Mutating a minibinder against a DsrE/DsrF/TusD sulfur relay family protein

Target, from uncultured Campylobacter sp.: MKILLILANQPYNGSDNTYNALRLAENLHKKGEEVRIFLMNDAVDLARDSTEKPGDYDIDLLAKLKELYGGGVALKVCGSCQSRCGLHAGEPYFSDEIKGSMDILATWVCECDRTFTF

Starting binder: GKEEEKKLQKASQELLKLRLEYAIKYFPKDKEKLKKLKEKFEKEVKKEKEISLKELLKFFKALEKITEKNENPPMNYNIRERIKELEKALN

The two are predicted to dock like this:
């Protein structure tokens, strides 16, 4: 199946929302599913090297995202959000290739069999 | 064009780094071959900083060969797609 995960929330916002989204992506990927992750709104901070893990959190969420990306999980991050969103607005994403658009998101919504939002 | 090739080069070089790291972690039977490939890649990056599309293609093909016997991982599909993109850019 083609499975889309849309992340819209700040990665270290006091909840495990982002961690659980990435954990679901990892488990689906290990089952052989085609996983796609789209980051928008304040979630775009997750793709920035400038985003640091808080000292009291035990999981490096950017490292997990990069691991999934290296393993073949598709990743796009809202390009217009780069300058507008997150605690690190204006900072670069870890790759220019992962810049996406609303057009790409709409295409993925139409192509995927399941869409989940986080 | 030259700008599109620079974007592809930069993105492919970063992607290759991340895929080698993933493969070394998750494919223990091929770990020594993958470590040797990663060492070759790192030496080339030190020497040239920006590896040519032709050399990146060689590295991706070597990675594909090492990992092809892994049962149906999405990574193998994505390696093949990147190889197609690199071949198209060099055509």
């Amino acid at each position: 199946m083609k499975i889309l995960l849309i992340l819209a929330n700040q990665p270290y916002n006091g909840s495990d929302n982002t961690y659980n989204a990435l954990r679901l992506a990892e488990n689906l990927h290990k089952k052989g599913e085609e996983v796609r992750i789209f980051l928008m709104n304040d979630a775009v901070d997750l793709a920035r090297d400038s985003t640091e893990k808080p000292g009291d959190y035990d999981i490096d969420l950017l490292a997990k995202l990069k691991e999934l990306y290296g393993g073949g999980v598709a990743l796009k991050v809202c390009g217009s959000c780069q300058s507008r969103c997150g605690l690190h607005a204006g900072e670069p994403y870890f790759s220019d290739e992962i810049k996406g658009s609303m057009d790409i998101l709409a295409t993925w919504v139409c192509e995927c069999d399941r869409t989940f939002t986080f | 064009g030259k700008e599109e090739e620079k974007k592809l080069q930069k993105a492919s070089q970063e992607l290759l780094k991340l895929r080698l790291e993933y493969a070394i972690k998750y494919f223990p039977k091929d770990k020594e071959k993958l470590k040797k490939l990663k060492e070759k890649f790192e030496k080339e990056v030190k020497k040239e900083k920006e590896i040519s599309l032709k050399e990146l293609l060689k590295f991706f093909k070597a990675l594909e060969k090492i990992t092809e016997k892994n049962e149906n991982p999405p990574m193998n599909y994505n390696i093949r797609e990147r190889i197609k993109e690199l071949e198209k850019a060099l055509n």

None of these binders has been made or tested, and every structure and binding effect is a computed prediction.

1. Problem: How does the binder fare with lysine in place of Leu18, arginine in place of Lys25 and asparagine in place of Pro74? Solution: Predicted binding is far weaker. In the starting design's first helix, Leu18 rests against target Lys66 and Tyr69, and Lys25 forms a salt bridge with target Glu67. Pro74, in the fourth helix, touches target His29 and Gly32. The mutant has no reliable pose, and no single mutation can be blamed.

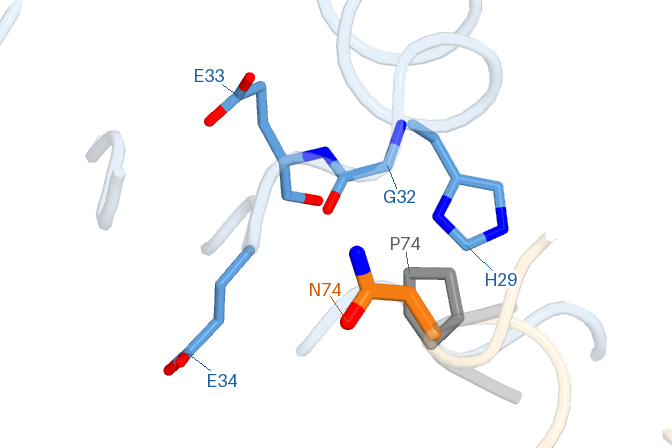
Asparagine in place of Pro74, overlaid on the earlier pose near target His29 and Gly32, with the old side chain gray, the new one orange and target residues blue. Throughout, dashed lines are the polar contacts of just the one model drawn; the text goes by what most predictions agree on, which may be fewer bonds.

2. Problem: What happens with tyrosine in place of the binder's Leu18? Solution: The mutant ranks far lower than the working design, still the starting sequence. It cannot be docked with confidence, which suggests that the space beside target Lys66 and Tyr69 suits leucine better than a bulky aromatic ring.

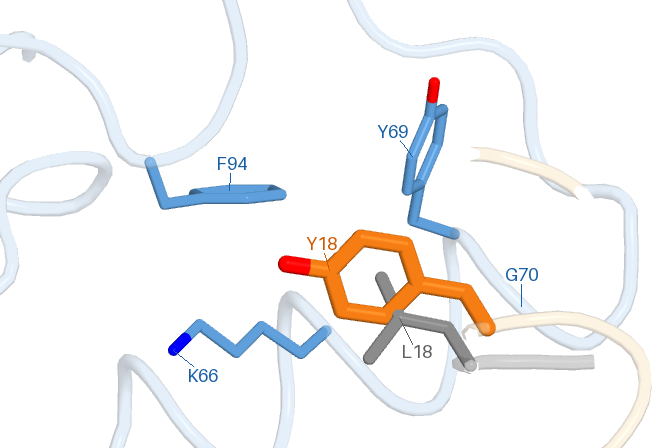
Tyrosine in place of Leu18, near target Lys66 and Tyr69.

3. Problem: What follows from tyrosine in place of Arg19, leucine in place of Tyr22 and tyrosine in place of Arg82 in the binder? Solution: These mutations are predicted to destabilize the complex greatly. Originally, Arg19 lies against target Gly70, Arg82 pairs with target Glu97, and Tyr22 hydrogen-bonds to target His29 while covering Glu67, Gly70 and Gly71. The new pose is too uncertain to show which change matters.

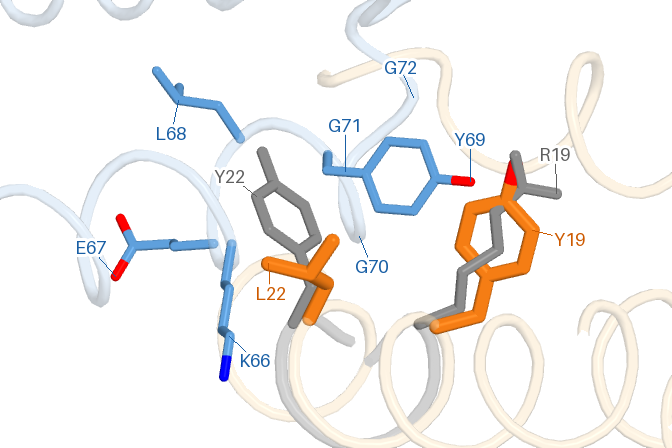
Leucine in place of Tyr22 and tyrosine in place of Arg19, overlaid on the earlier pose near target Glu67, Gly70 and Gly71.

4. Problem: How does the binder respond to lysine in place of Glu14, arginine in place of Tyr26 and alanine in place of Pro74? Solution: It scores far below the working design, with no dependable pose. Glu14 only grazes target Phe94, whereas Tyr26 packs against target Glu67 and hydrogen-bonds to it. Losing that tyrosine may be costly, but its effect cannot be separated from the other mutations.

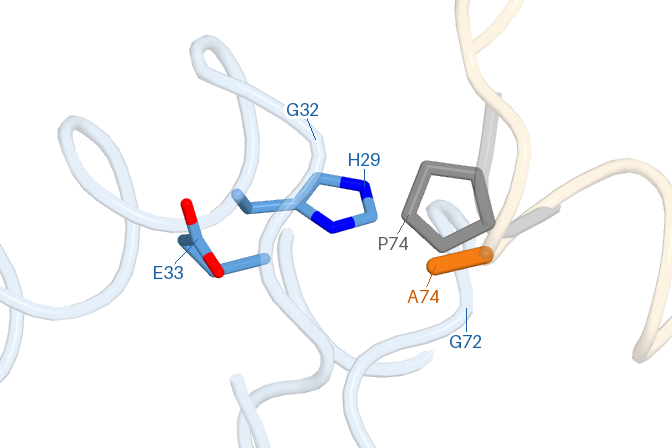
Alanine in place of Pro74, near target His29 and Gly32.

5. Problem: What does valine in place of the binder's Tyr22 do? Solution: The mutant is predicted to bind far more weakly, and no convincing pose emerges. Valine has neither a hydroxyl for target His29 nor a broad ring to lay over target Gly70 and Gly71. Glycines leave the backbone exposed, so a flat ring probably suits this patch.

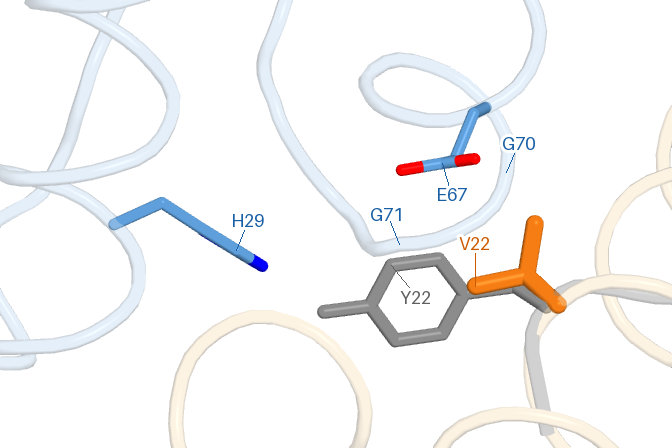
Valine in place of Tyr22, overlaid on the earlier pose near target His29, Glu67, Gly70 and Gly71.

6. Problem: What about glutamate in place of the binder's Leu18? Solution: Predicted binding is much weaker, and the pose is unreliable. Although target Lys66 offers a positive charge nearby, this position seems to need nonpolar packing against that lysine's hydrocarbon stem and the ring of target Tyr69.

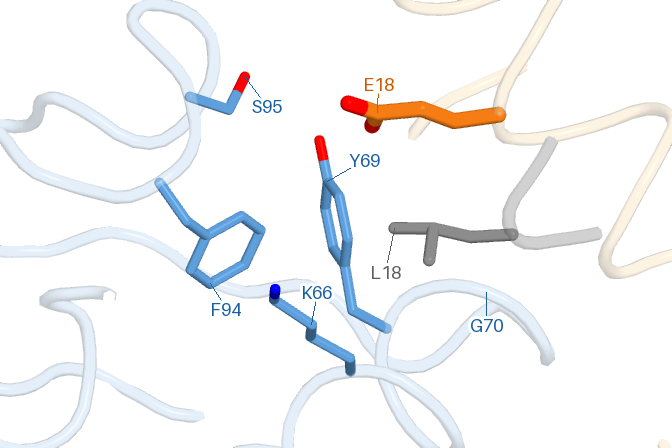
Glutamate in place of Leu18, near target Lys66 and Tyr69.

7. Problem: What is the effect of lysine in place of Tyr77, in the binder's fourth helix? Solution: The mutant ranks higher and becomes the working design. The tyrosine has no lasting contact with the target, while the lysine just reaches Glu34 on a target strand. Binder Pro74 loses its contact with target Gly32. Opposite charges may help, though so faint a contact explains little.

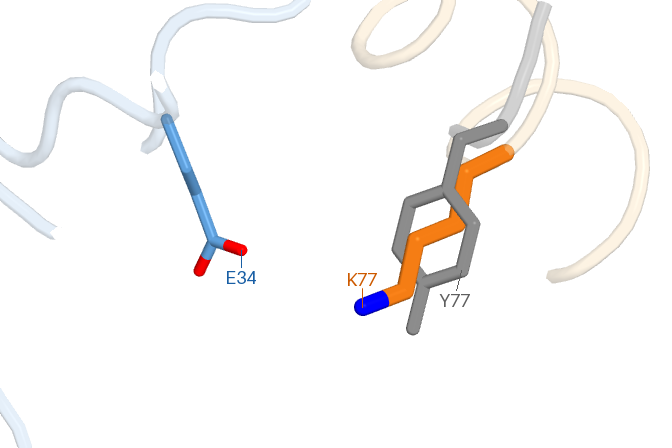
Lysine in place of Tyr77, near target Glu34.

8. Problem: How does the binder fare with histidine in place of Glu14, aspartate in place of Asn72 and aspartate in place of Pro74? Solution: It scores far below the working design. Beforehand, Glu14 brushes target Phe94, the loop residue Asn72 brushes target His29 and Gly71, and Pro74 rests on that histidine. Target Glu33 and Glu34 might repel the new aspartates, but without a trustworthy pose or separate mutants this is conjecture.

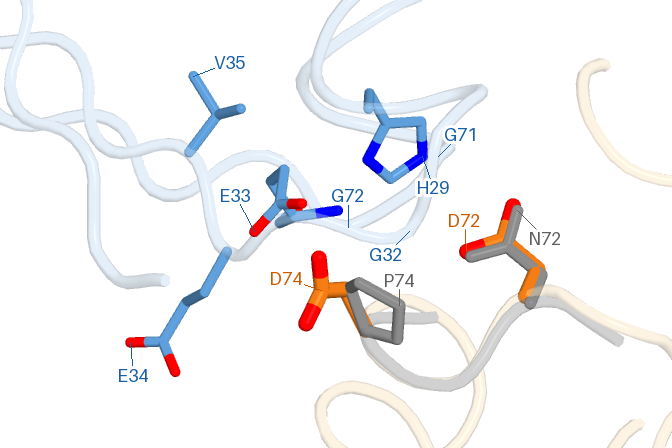
Aspartate in place of both Pro74 and Asn72, overlaid on the earlier pose near target His29, Glu33 and Glu34.

9. Problem: What comes of alanine in place of Val45, in the binder's second helix? Solution: Predicted binding is about the same, and the mutation is not kept. Neither side chain makes steady contact with the target.

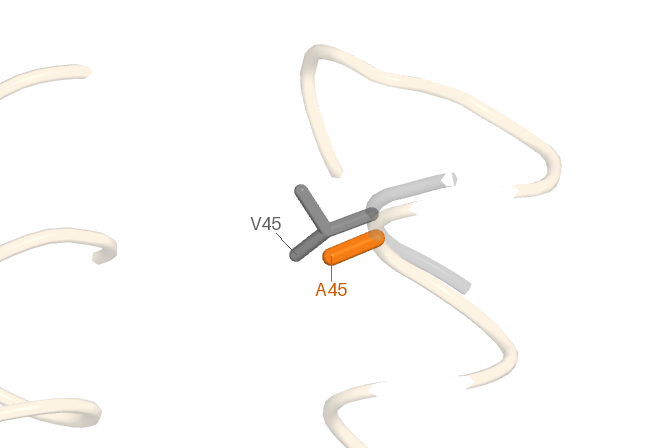
Alanine in place of Val45, with no target residue close enough to draw.

10. Problem: What does aspartate in place of Glu55, in the binder's third helix, do? Solution: The mutant ranks about level with the working design, which stays unchanged. The mutation preserves the charge, and neither residue engages the target consistently.

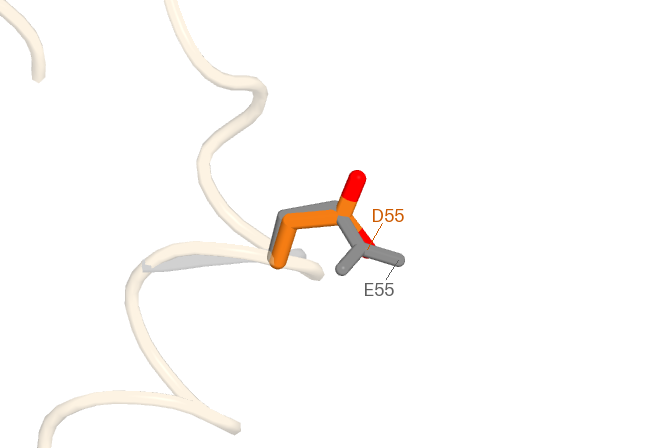
Aspartate in place of Glu55, with no target residue close enough to draw.

11. Problem: What happens with methionine in place of the binder's Arg19? Solution: The mutant is predicted to bind more tightly and becomes the working design. The arginine's hydrogen bond to the backbone of target Gly70 gives way to methionine packing on the same glycine, and binder Pro74 gains contact with target Gly72. A flexible, nonpolar chain may cover this surface without the cost of stripping water from a charge.

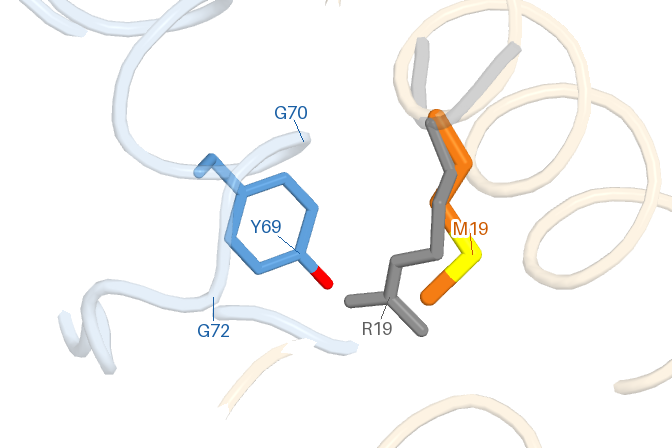
Methionine in place of Arg19, near target Tyr69, Gly70 and Gly72.

12. Problem: What follows from leucine in place of Glu14, asparagine in place of Pro74 and valine in place of Asn78 in the binder? Solution: Together they are predicted to stabilize the complex, and all are carried forward. Leu14 packs against target Phe94 and Val78 against target Gly72, where their polar predecessors make only glancing contact. Pro74 rests on target His29 and Gly72, whereas Asn74 hydrogen-bonds to the backbone of target Gly32 and Glu33 and lies against Glu34. Binder Tyr26 gains contact with target Lys30, and binder Asn72 moves its hydrogen bond from the backbone of target Gly71 to that of His29. No mutation earns the credit alone, but Asn74 also appears in the first mutant, so its value may depend on the accompanying changes.

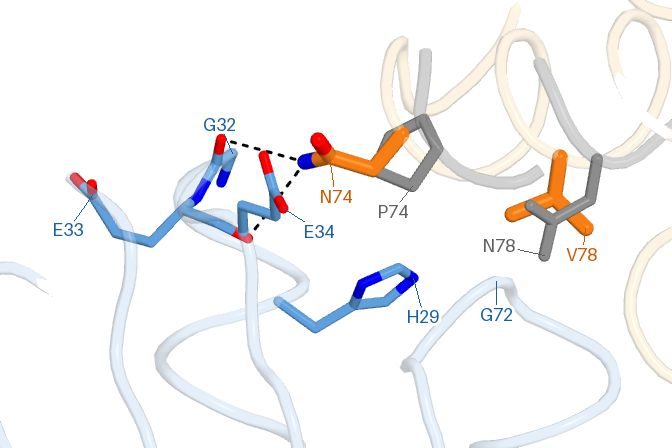
Asparagine in place of Pro74 and valine in place of Asn78, near target Gly32, Glu33, Glu34 and Gly72.

13. Problem: How does the binder respond to tyrosine in place of Met19, serine in place of Tyr22 and tyrosine in place of Val78? Solution: Predicted binding is far weaker. The pose shifts, with Tyr19 still on target Gly70 but Tyr78 on target Ala74 instead of Gly72. Ser22 touches target Gly70 and hydrogen-bonds to the backbone of Glu67, but misses His29 and Gly71. Binder Tyr26 loses its hold on target Glu26 and Glu67. The result fits a need for Tyr22, though the other mutations may contribute.

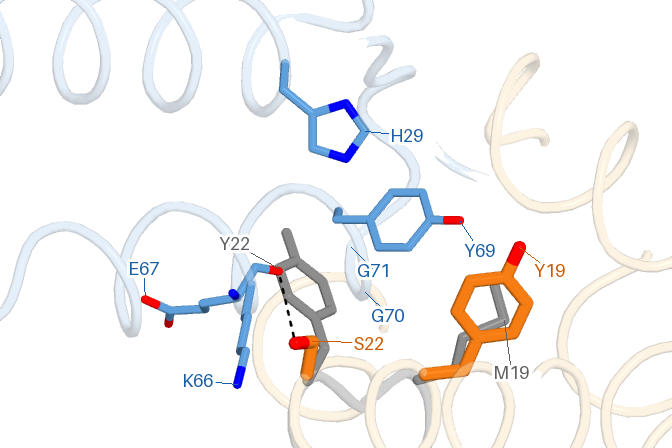
Serine in place of Tyr22 and tyrosine in place of Met19, near target His29, Glu67 and Gly70.

14. Problem: What is the effect of isoleucine in place of the binder's Leu18? Solution: The mutant ranks lower than the working design. Isoleucine keeps contact with target Tyr69 but trades Lys66 for Gly70. Binder Tyr26 leaves target Lys30, binder Asn74 loses its hydrogen bond to target Gly32, and binder Asn72 switches from target His29 back to Gly71. Isoleucine branches closer to the backbone, so shape seems to matter here as well as nonpolar character.

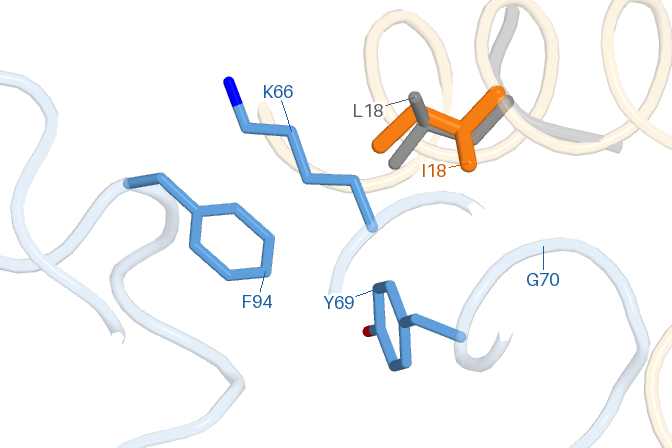
Isoleucine in place of Leu18, near target Lys66, Tyr69 and Gly70.

15. Problem: What comes of tyrosine in place of Ala11, in the binder's first helix? Solution: The mutant scores about the same and is not kept. Alanine touches target Glu97, and tyrosine reaches Asp96 as well. Binder Lys25 gains packing against target Glu67, but binder Tyr22 loses its hydrogen bond to target His29, so gains and losses may cancel.

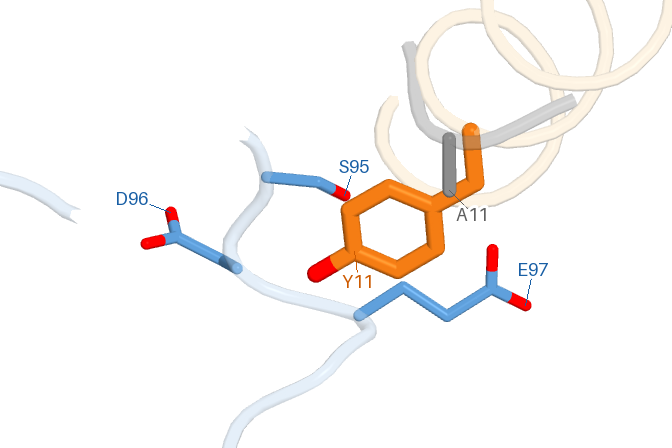
Tyrosine in place of Ala11, near target Asp96 and Glu97.

16. Problem: What does methionine in place of the binder's Arg82 do? Solution: The mutant is predicted to bind more weakly, and the working design stands. Arginine forms a salt bridge with target Glu97, while methionine finds no steady partner. Unlike position 19, this site appears to need its positive charge.

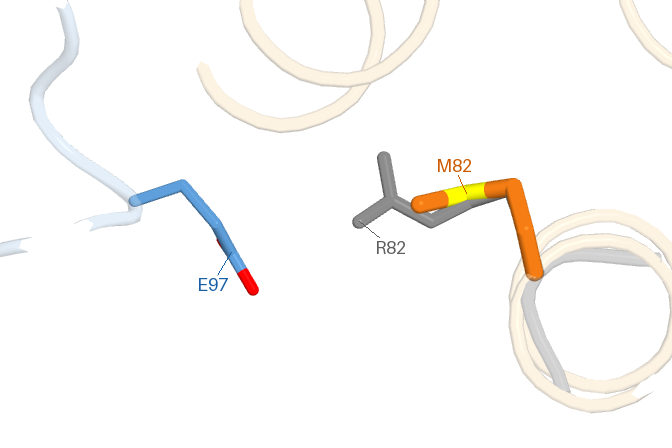
Methionine in place of Arg82, near target Glu97.

The best design is mutant 12, which carries Leu14, Met19, Asn74, Lys77 and Val78. It ranks far higher than the starting binder, and its interface is predicted with confidence.

Final binder: GKEEEKKLQKASQLLLKLMLEYAIKYFPKDKEKLKKLKEKFEKEVKKEKEISLKELLKFFKALEKITEKNENPNMNKVIRERIKELEKALN

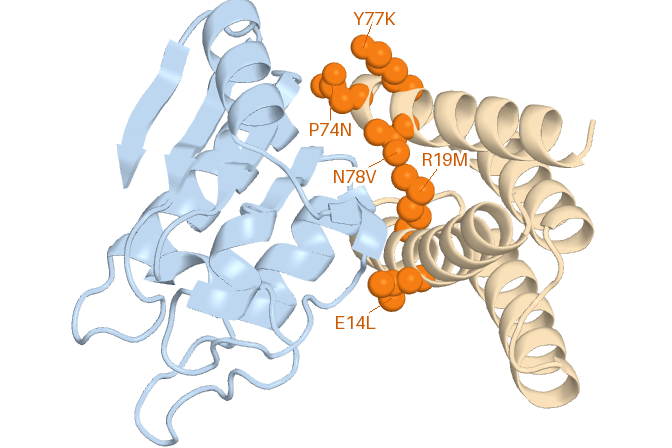
The final complex, with the target pale blue, the binder pale orange and the side chains that differ from the start as orange spheres.

Against this target, the predictions favor nonpolar cover for the stretch from Lys66 to Gly72 and for nearby Phe94. The clearest preferences are for the binder's Leu18, against target Lys66 and Tyr69, and its Tyr22, which spans the target's Gly70 and Gly71 and reaches His29. Binder Met19 is also favored, and Leu14, Leu15, Met75 and Val78 complete the modelled packing.

Around this patch, the predictions favor matched polar partners, especially binder Arg82 opposite target Glu97. In the final model, binder Lys25 and Tyr26 engage target Glu67, binder Asn72 and Asn74 hydrogen-bond to exposed target backbone, and binder Lys77 may complement target Glu34. The predictions argue against charged, aromatic or beta-branched side chains at binder position 18, smaller ones at 22, and loss of the positive charge at 82.